The surface this antibody Fv covers on the mRNA interferase YafQ, from Lactobacillales, takes in the N-terminal strand, neighbouring strands and loops, and adjoining helices. It mixes hydrophobic side chains with charged ones. All structures and outcomes here are predicted, not measured, and may not reflect real binding.

Target: MKIEQTPSFKRDFKKLKKKHYDMNELKKAVETLVVQDSQRLMTKYKDHALKGQWKGYRELHIEGDWLLIYKINHEAIILTLVRTGSHDELL

Starting antibody: VH: EVQLVESGAEVKKPGSSVKVSCKASGYDFSDGSIHWVRQAPGQGLEWMGGIAPLFDIPYYAQKFQGRVTITADESTSTAYMELSSLRSEDTAVYYCARERYDDGEYDMVWGQGTTVTVSS VL: QSALTQPASVSGSLGQSVTISCTGTSSEFGNLKSVSWYQQHPGKAPNLMIYETTRRSGVSNRFSGSKSGNTASLTISGLQAEDEADYYCSSKLNLAEMVFGGGTKLTVL

Here is the predicted structure of the unmutated complex.
Amino acid sequence: MKIEQTPSFKRDFKKLKKKHYDMNELKKAVETLVVQDSQRLMTKYKDHALKGQWKGYRELHIEGDWLLIYKINHEAIILTLVRTGSHDELL
Amino acid sequence: EVQLVESGAEVKKPGSSVKVSCKASGYDFSDGSIHWVRQAPGQGLEWMGGIAPLFDIPYYAQKFQGRVTITADESTSTAYMELSSLRSEDTAVYYCARERYDDGEYDMVWGQGTTVTVSS
Amino acid sequence: QSALTQPASVSGSLGQSVTISCTGTSSEFGNLKSVSWYQQHPGKAPNLMIYETTRRSGVSNRFSGSKSGNTASLTISGLQAEDEADYYCSSKLNLAEMVFGGGTKLTVL
């Protein structure tokens, strides 16, 4: 699996780890993206396309107010992790 | 500069296992993926699998499913590939390679290779 | 029986051009995606030359890549003795899997 992460995502990841978020839940969400389980993405993670300034990006809800913003380049077959954190911090 | 240094050559008996290490330096180990590719003598490159170290998410070629285990240790910036139930046809050079996309730029950097010889 | 077909060998004279093809044999995705080209000299690790149509930094502009449908091509112009090597293409089958072509031995005459 080709997973890329932005500098912003790396920063978000470190912040959430310091706040003692359950990083296994983020891992499970990413694994679901890797296998492209669209039914689980839609039902458990409420995965959907973003609009406006985030056009071309998608978000899923890991749990509660915890979001993952990502993009898949279907031509190059790359998963890019863009941001993660609370709705108020990201949106 | 990105560097991958693999563990030394190994001679193994049929039925045993081998674990090859790949120590990375010169970049954030959580960034990108590590692939394992082998090359039997006189043969081409064969992709075995890889791992995304940040999430410890391994993925395997179907041919090797059940025999290969790929892991990563972020604290030591080292990836591992373990191949079990070795046979003579597993004699090959085993490469690790780091794949990265960064703002639309692609790169792939290879380790020096580890020769594994399986003989009775 | 790679999912990517390359000619087993190609040859060219010093100063000439050669083209190495890489054709997908799987119908799963129709078109090749995320194509890379690698050069391998005897006893050495592979080295990335081109991703899609973009040369890796430091690679001579004598090397160029193109892609159309399920066929990718590596063209080497102004052949030099050091270009004699094995060349591999690679592509992604899906988000999890990648594959290499069988390799092409380039002989410089």
């Amino acid at each position: 699996m080709k997973i890329e992460q932005t500098p912003s995502f790396k920063r978000d990841f470190k912040k959430l780890k310091k706040k003692h978020y359950d990083m296994n839940e983020l891992k499970k969400a990413v694994e679901t993206l890797v296998v492209q389980d669209s039914q689980r993405l839609m039902t458990k993670y409420k995965d959907h396309a973003l609009k406006g300034q985030w056009k071309g990006y998608r978000e899923l809800h890991i749990e509660g107010d915890w979001l993952l913003i990502y993009k898949i380049n279907h031509e190059a077959i790359i998963l890019t992790l863009v941001r993660t954190g609370s709705h108020d911090e990201l949106l | 500069e990105v560097q991958l240094v693999e563990s030394g050559a190994e001679v193994k008996k049929p039925g045993s296992s081998v674990k090859v290490s790949c120590k990375a330096s010169g970049y954030d180990f959580s960034d990108g993926s590590i692939h394992w590719v082998r090359q039997a003598p006189g043969q081409g490159l064969e992709w075995m699998g890889g791992i995304a170290p940040l999430f410890d998410i391994p993925y395997y070629a179907q041919k090797f499913q059940g025999r290969v285990t790929i892991t990563a240790d972020e604290s030591t910036s080292t990836a591992y590939m373990e191949l079990s139930s070795l046979r003579s046809e597993d004699t090959a050079v085993y490469y690790c390679a780091r794949e990265r996309y960064d703002d639309g730029e692609y790169d792939m950097v290879w380790g020096q290779g580890t020769t594994v010889t399986v003989s009775s | 029986q790679s999912a990517l077909t390359q000619p087993a060998s190609v040859s060219g004279s010093l100063g000439q051009s050669v083209t190495i093809s890489c054709t997908g044999t799987s119908s799963e995705f129709g078109n090749l995606k995320s194509v890379s080209w690698y050069q391998q000299h005897p006893g050495k690790a592979p080295n990335l030359m081109i991703y899609e149509t973009t040369r890796r930094s430091g690679v001579s502009n004598r090397f160029s890549g193109s892609k159309s449908g399920n066929t990718a091509s590596l063209t080497i112009s102004g052949l030099q003795a050091e270009d004699e090597a094995d060349y591999y293409c690679s592509s992604k089958l899906n988000l999890a899997e990648m594959v290499f072509g069988g390799g092409t031995k380039l002989t410089v005459l």

Numbering runs sequentially along each chain. Antibody residues are marked heavy or light; all others belong to the target.

Problem: With isoleucine in place of heavy Tyr59, methionine in place of heavy Tyr101, tyrosine in place of heavy Asp102 and leucine in place of light Asn94, is the antibody expected to hold on more firmly?

Solution: No, far less firmly, by prediction. Heavy Tyr101 originally rests against Ile78, heavy Asp102 sits near like-charged Glu4, and the other two only graze the target. The variant has no reliable placement, and no single mutation can be blamed.

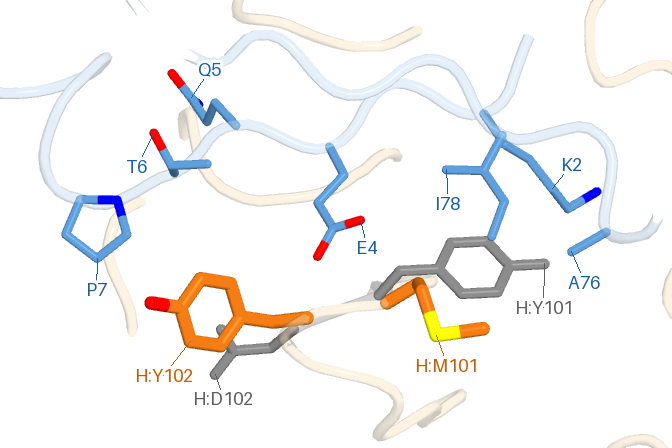
Methionine in place of heavy Tyr101 and tyrosine in place of heavy Asp102 are overlaid on the earlier pose near Glu4 and Ile78, with old side chains gray, new ones orange and target residues blue. Each close-up shows one of several predicted models, with close polar atoms joined by dashes; only those that persist from model to model count as bonds in the text.

Problem: Which is predicted to bind more tightly, the starting design or one with leucine in place of light Met98?

Solution: The starting design is expected to. Light Met98 has no steady target contact and the variant's position is uncertain, so contacts don't explain this.

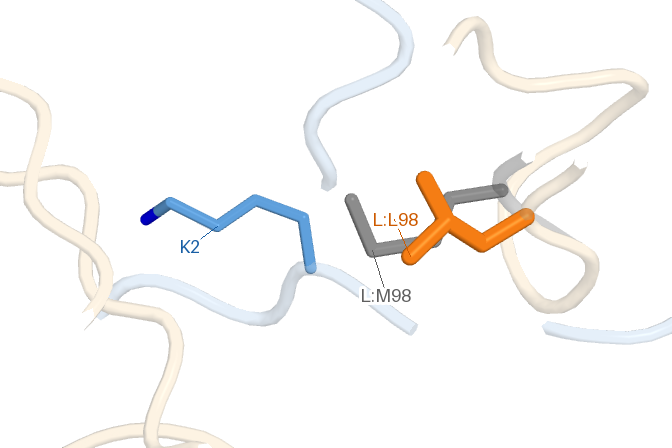
Leucine in place of light Met98, with Lys2.

Problem: Which way does computed affinity shift with phenylalanine in place of heavy Leu54, methionine in place of heavy Tyr59, aspartate in place of heavy Glu99 and arginine in place of light Ser34?

Solution: Predicted affinity drops, and docking is uncertain. A shorter acid might strain heavy Glu99's salt bridge to Lys2, or larger side chains might crowd Phe13 and Ala76.

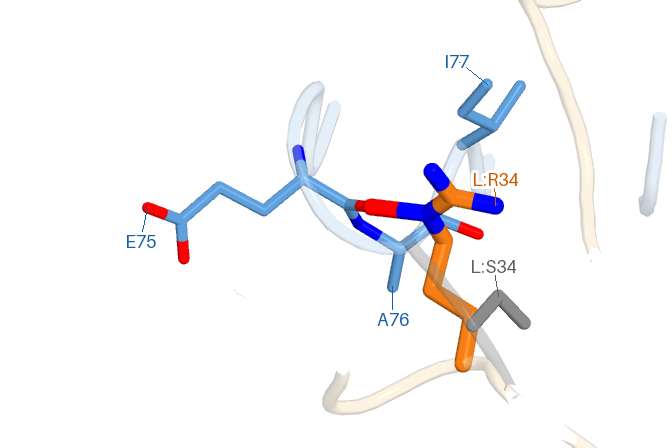
Arginine in place of light Ser34, with Glu75, Ala76 and Ile77.

Problem: Is histidine in place of light Lys33 expected to make the antibody less sticky toward YafQ?

Solution: Yes, as modelled. The lysine lies against Ile77, perhaps a fit that needs a slender, flexible chain. The variant finds no convincing pose.

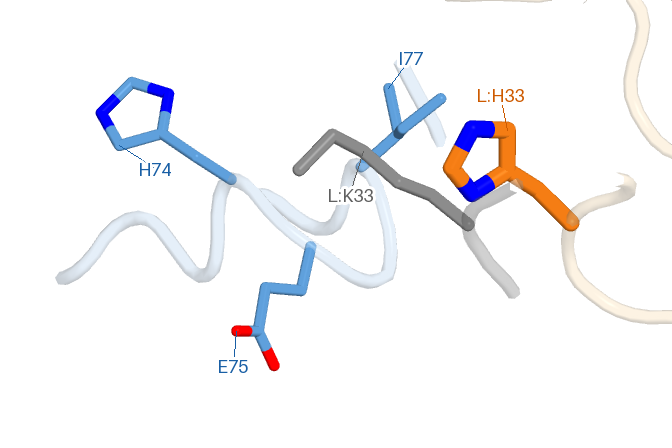
Histidine in place of light Lys33, with His74, Glu75 and Ile77.

Problem: Is modelled affinity gained or lost with isoleucine in place of heavy Asp31, threonine in place of heavy Ser33, tryptophan in place of heavy Tyr101 and leucine in place of heavy Asp103?

Solution: A loss is predicted. The original residues supply, respectively, a salt bridge to Lys10, a hydrogen bond to Met1, packing against Ile78 and a backbone hydrogen bond to Glu4. Without a dependable pose, which of these suffers is unclear.

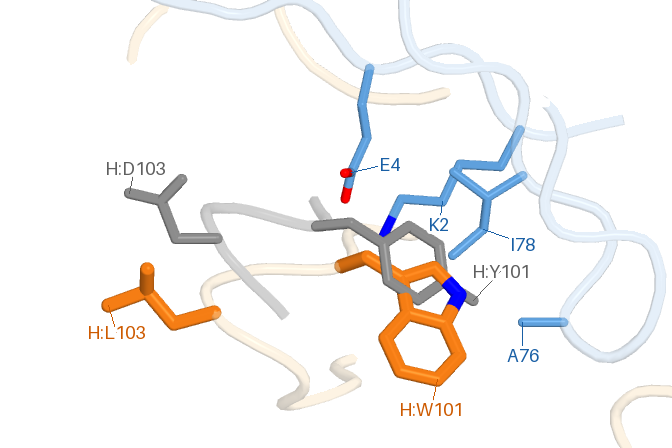
Tryptophan in place of heavy Tyr101 and leucine in place of heavy Asp103, with Glu4 and Ile78.

Problem: Is it likely to be harmful to put isoleucine in place of heavy Asp103, arginine in place of light Lys33 and tyrosine in place of light Leu95?

Solution: Yes, weaker binding is expected, so the start remains the best design so far. Light Leu95 pairs backbones with Lys2 and nestles against Gln36 and Ile77. Tyrosine may be too bulky there, though it changes in company and the placement is unresolved.

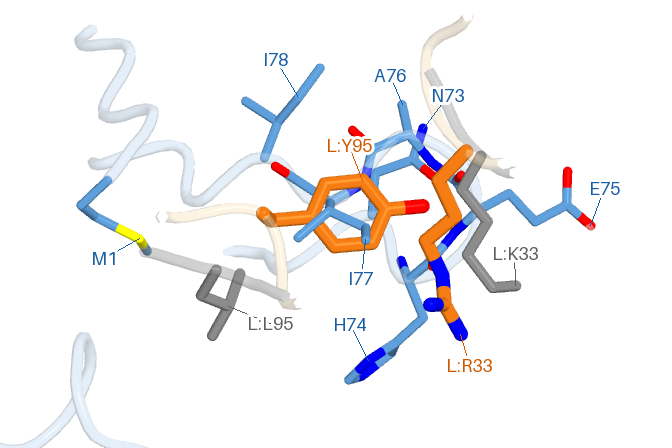
Tyrosine in place of light Leu95 and arginine in place of light Lys33, overlaid on the earlier pose near Glu75 and Ile77.

Problem: Would alanine in place of light Lys92 be expected to give a firmer hold?

Solution: Yes, a far firmer one is predicted. The lysine puts a positive charge beside Lys2. Alanine keeps the packing against Lys2 and Ile77, so the gain probably comes from relieving repulsion. This mutation is carried forward.

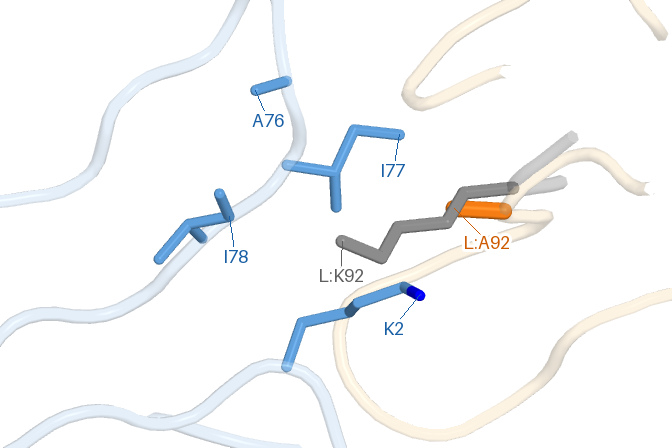
Alanine in place of light Lys92, with Lys2 and Ile77.

Problem: Compare leucine in place of heavy Ser33 with the best design so far: which is expected to bind more tightly?

Solution: The prediction favors keeping serine. Leucine still touches Met1 but cannot hydrogen bond to its backbone, and heavy His35 loses its bond there too. A small polar residue seems to suit this spot.

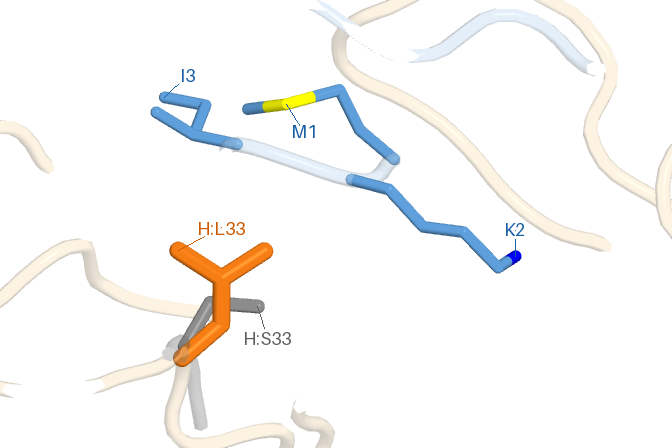
Leucine in place of heavy Ser33, with Met1, Lys2 and Ile3.

Problem: How does proline in place of light Leu95 shift predicted affinity?

Solution: Computed affinity falls sharply. The leucine bonds to Lys2's backbone and contacts Val34, Gln36, Ile77, Ile78 and Leu79. Proline lacks both its reach and its backbone NH, plausibly why no clear pose emerges.

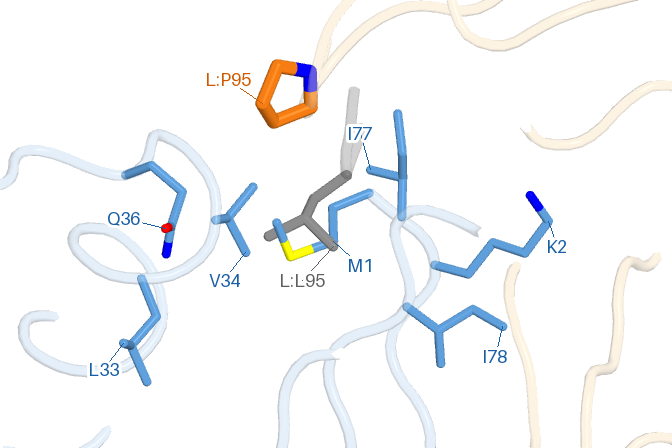
Proline in place of light Leu95, with Lys2, Val34 and Ile77.

Problem: Is the grip expected to loosen with aspartate in place of heavy Gly32, tyrosine in place of heavy Ala52, proline in place of heavy Phe55 and threonine in place of light Leu95?

Solution: Yes, the modelled grip is far weaker, with no trustworthy pose. Heavy Phe55 ordinarily sits among Phe9, Leu26, Val30 and Leu81. Replacing it along with light Leu95 probably strips away hydrophobic packing, though the other mutations may contribute.

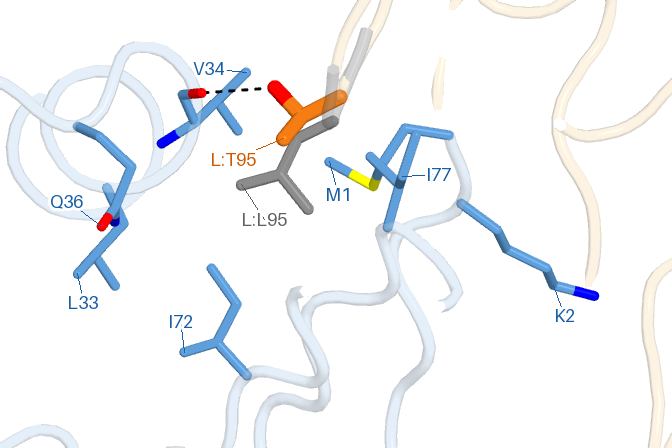
Threonine in place of light Leu95, with Lys2, Val34 and Ile77.

Problem: Does the antibody gain or lose computed affinity with tyrosine in place of heavy Asp31, serine in place of heavy Asp102 and glycine in place of heavy Asp103?

Solution: It gains predicted affinity, and all three mutations stay. Tyrosine trades a salt bridge for packing against Gln5 and Lys10, while heavy Asp28 takes up the bridge to Lys10. Glycine loses a backbone bond to Glu4, but serine removes a negative charge beside that acid, which may help.

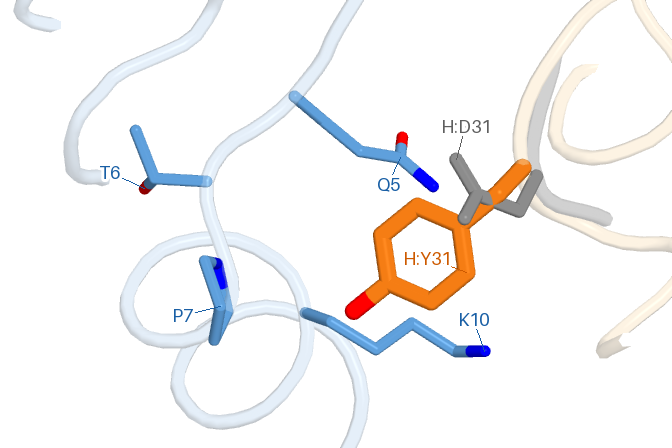
Tyrosine in place of heavy Asp31, with Gln5 and Lys10.

Problem: Is binding predicted to suffer with glycine in place of heavy Ser30, aspartate in place of heavy Tyr31, alanine in place of heavy Leu54 and serine in place of light Glu97?

Solution: No, it is expected to improve, making this the best design so far. Heavy Asp31 reclaims the Lys10 bridge, and heavy Gly30 keeps the backbone bond to Gln5. Heavy Ala54 gives up packing, while heavy Phe55 exchanges Phe13 and Leu26 for Ile3 and Gln5. Light Ser97 makes no lasting contact. The credit belongs to the set.

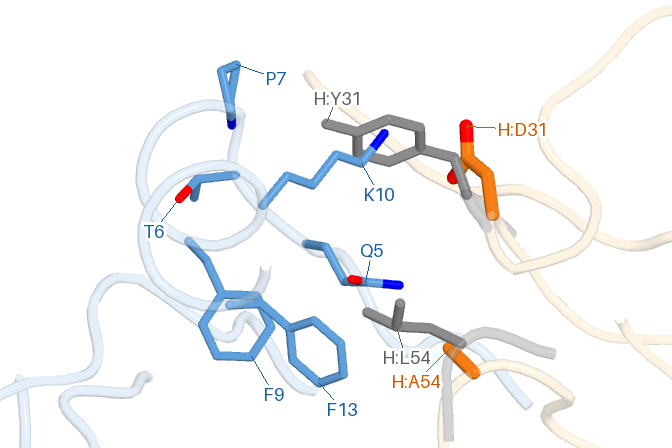
Aspartate in place of heavy Tyr31 and alanine in place of heavy Leu54, with Gln5, Lys10 and Phe13.

Problem: Would isoleucine in place of heavy Ser102 strengthen the predicted hold?

Solution: No, the computed hold weakens. Both residues merely brush Glu4. Heavy Tyr101 and heavy Phe55 lose some packing while heavy Asp56 gains a salt bridge, leaving no clear explanation.

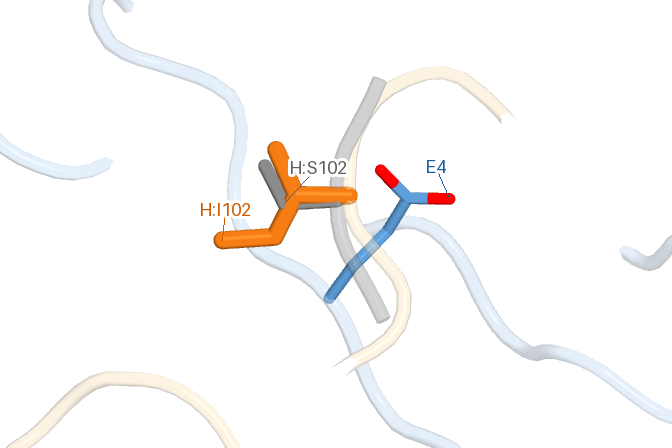
Isoleucine in place of heavy Ser102, with Glu4.

Problem: Which is expected to be the tighter binder, the best design so far or one with leucine in place of heavy Tyr101, glycine in place of light Asn94 and isoleucine in place of light Ala96?

Solution: The former, by a wide predicted margin. Leucine keeps tyrosine's partners and both light mutations add contacts, but the antibody shifts. Heavy Ser33 and heavy His35 lose their hydrogen bonds to Met1, and heavy Gly30 its bond to Gln5, apparently outweighing the additions.

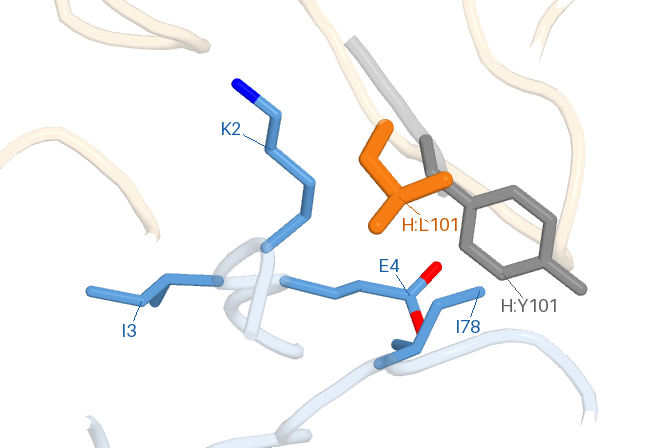
Leucine in place of heavy Tyr101, with Lys2, Glu4 and Ile78.

Problem: In which direction does isoleucine in place of heavy Ala52 move modelled affinity?

Solution: Upward, by prediction, and the mutation is kept. Alanine scarcely reaches Met1 and Ile3, whereas isoleucine packs against both, likely filling a hydrophobic gap. Heavy Asp56 also gains a salt bridge to Lys27.

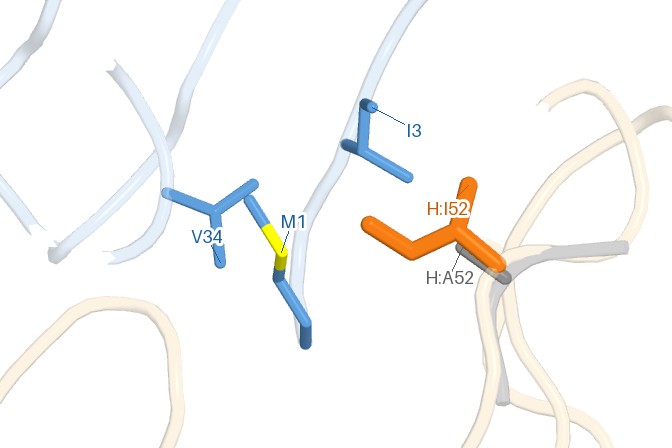
Isoleucine in place of heavy Ala52, with Met1 and Ile3.

Problem: Is phenylalanine in place of heavy Tyr106 expected to make the antibody stick less well?

Solution: Yes, it is predicted to. Either ring lies against Lys2, but light Ser34 loses its hydrogen bond to that lysine. The tyrosine hydroxyl may help organize this polar neighbourhood.

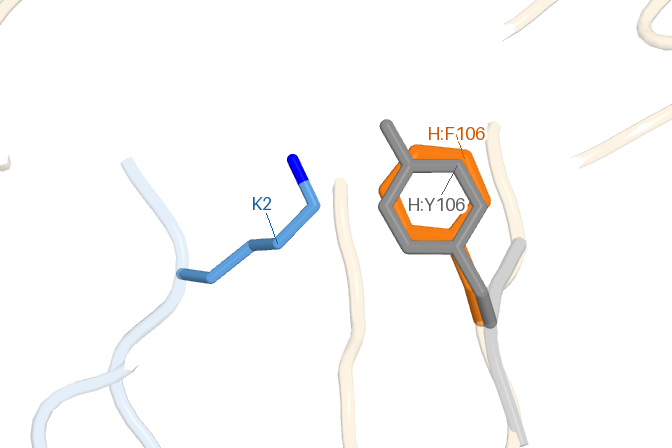
Phenylalanine in place of heavy Tyr106, with Lys2.

The best design overall carries heavy Gly30, heavy Ile52, heavy Ala54, heavy Ser102, heavy Gly103, light Ala92 and light Ser97. Its interface is confidently modelled, and it is predicted to bind far better than the start.

Final antibody: VH: EVQLVESGAEVKKPGSSVKVSCKASGYDFGDGSIHWVRQAPGQGLEWMGGIIPAFDIPYYAQKFQGRVTITADESTSTAYMELSSLRSEDTAVYYCARERYSGGEYDMVWGQGTTVTVSS VL: QSALTQPASVSGSLGQSVTISCTGTSSEFGNLKSVSWYQQHPGKAPNLMIYETTRRSGVSNRFSGSKSGNTASLTISGLQAEDEADYYCSSALNLASMVFGGGTKLTVL

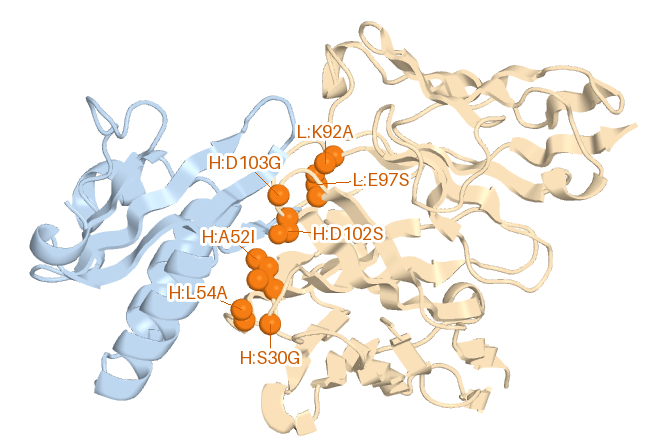
The final complex, with the target pale blue, the antibody pale orange and side chains that differ from the start as orange spheres.

The predictions favor a binder that cradles YafQ's N-terminus. Polar heavy Ser33 and heavy His35 bond to Met1's backbone, while a medium-sized hydrophobe, heavy Ile52, covers Met1 and Ile3. Lys2 is best met by acidic heavy Glu99, the ring of heavy Tyr106 with its hydroxyl intact, and small, neutral light Ala92.

Farther out, they favor aromatic heavy Phe55 against the helices, aliphatic light Leu95 against Ile77 through Leu79, and the acids heavy Asp31 and heavy Asp56 opposite Lys10 and Lys27. They argue against positive charge beside Lys2, leucine at heavy position 33, proline at light position 95, and added contacts that cost the hydrogen bonds to Met1. More tentatively, they prefer a small, uncharged residue at heavy position 102, beside Glu4.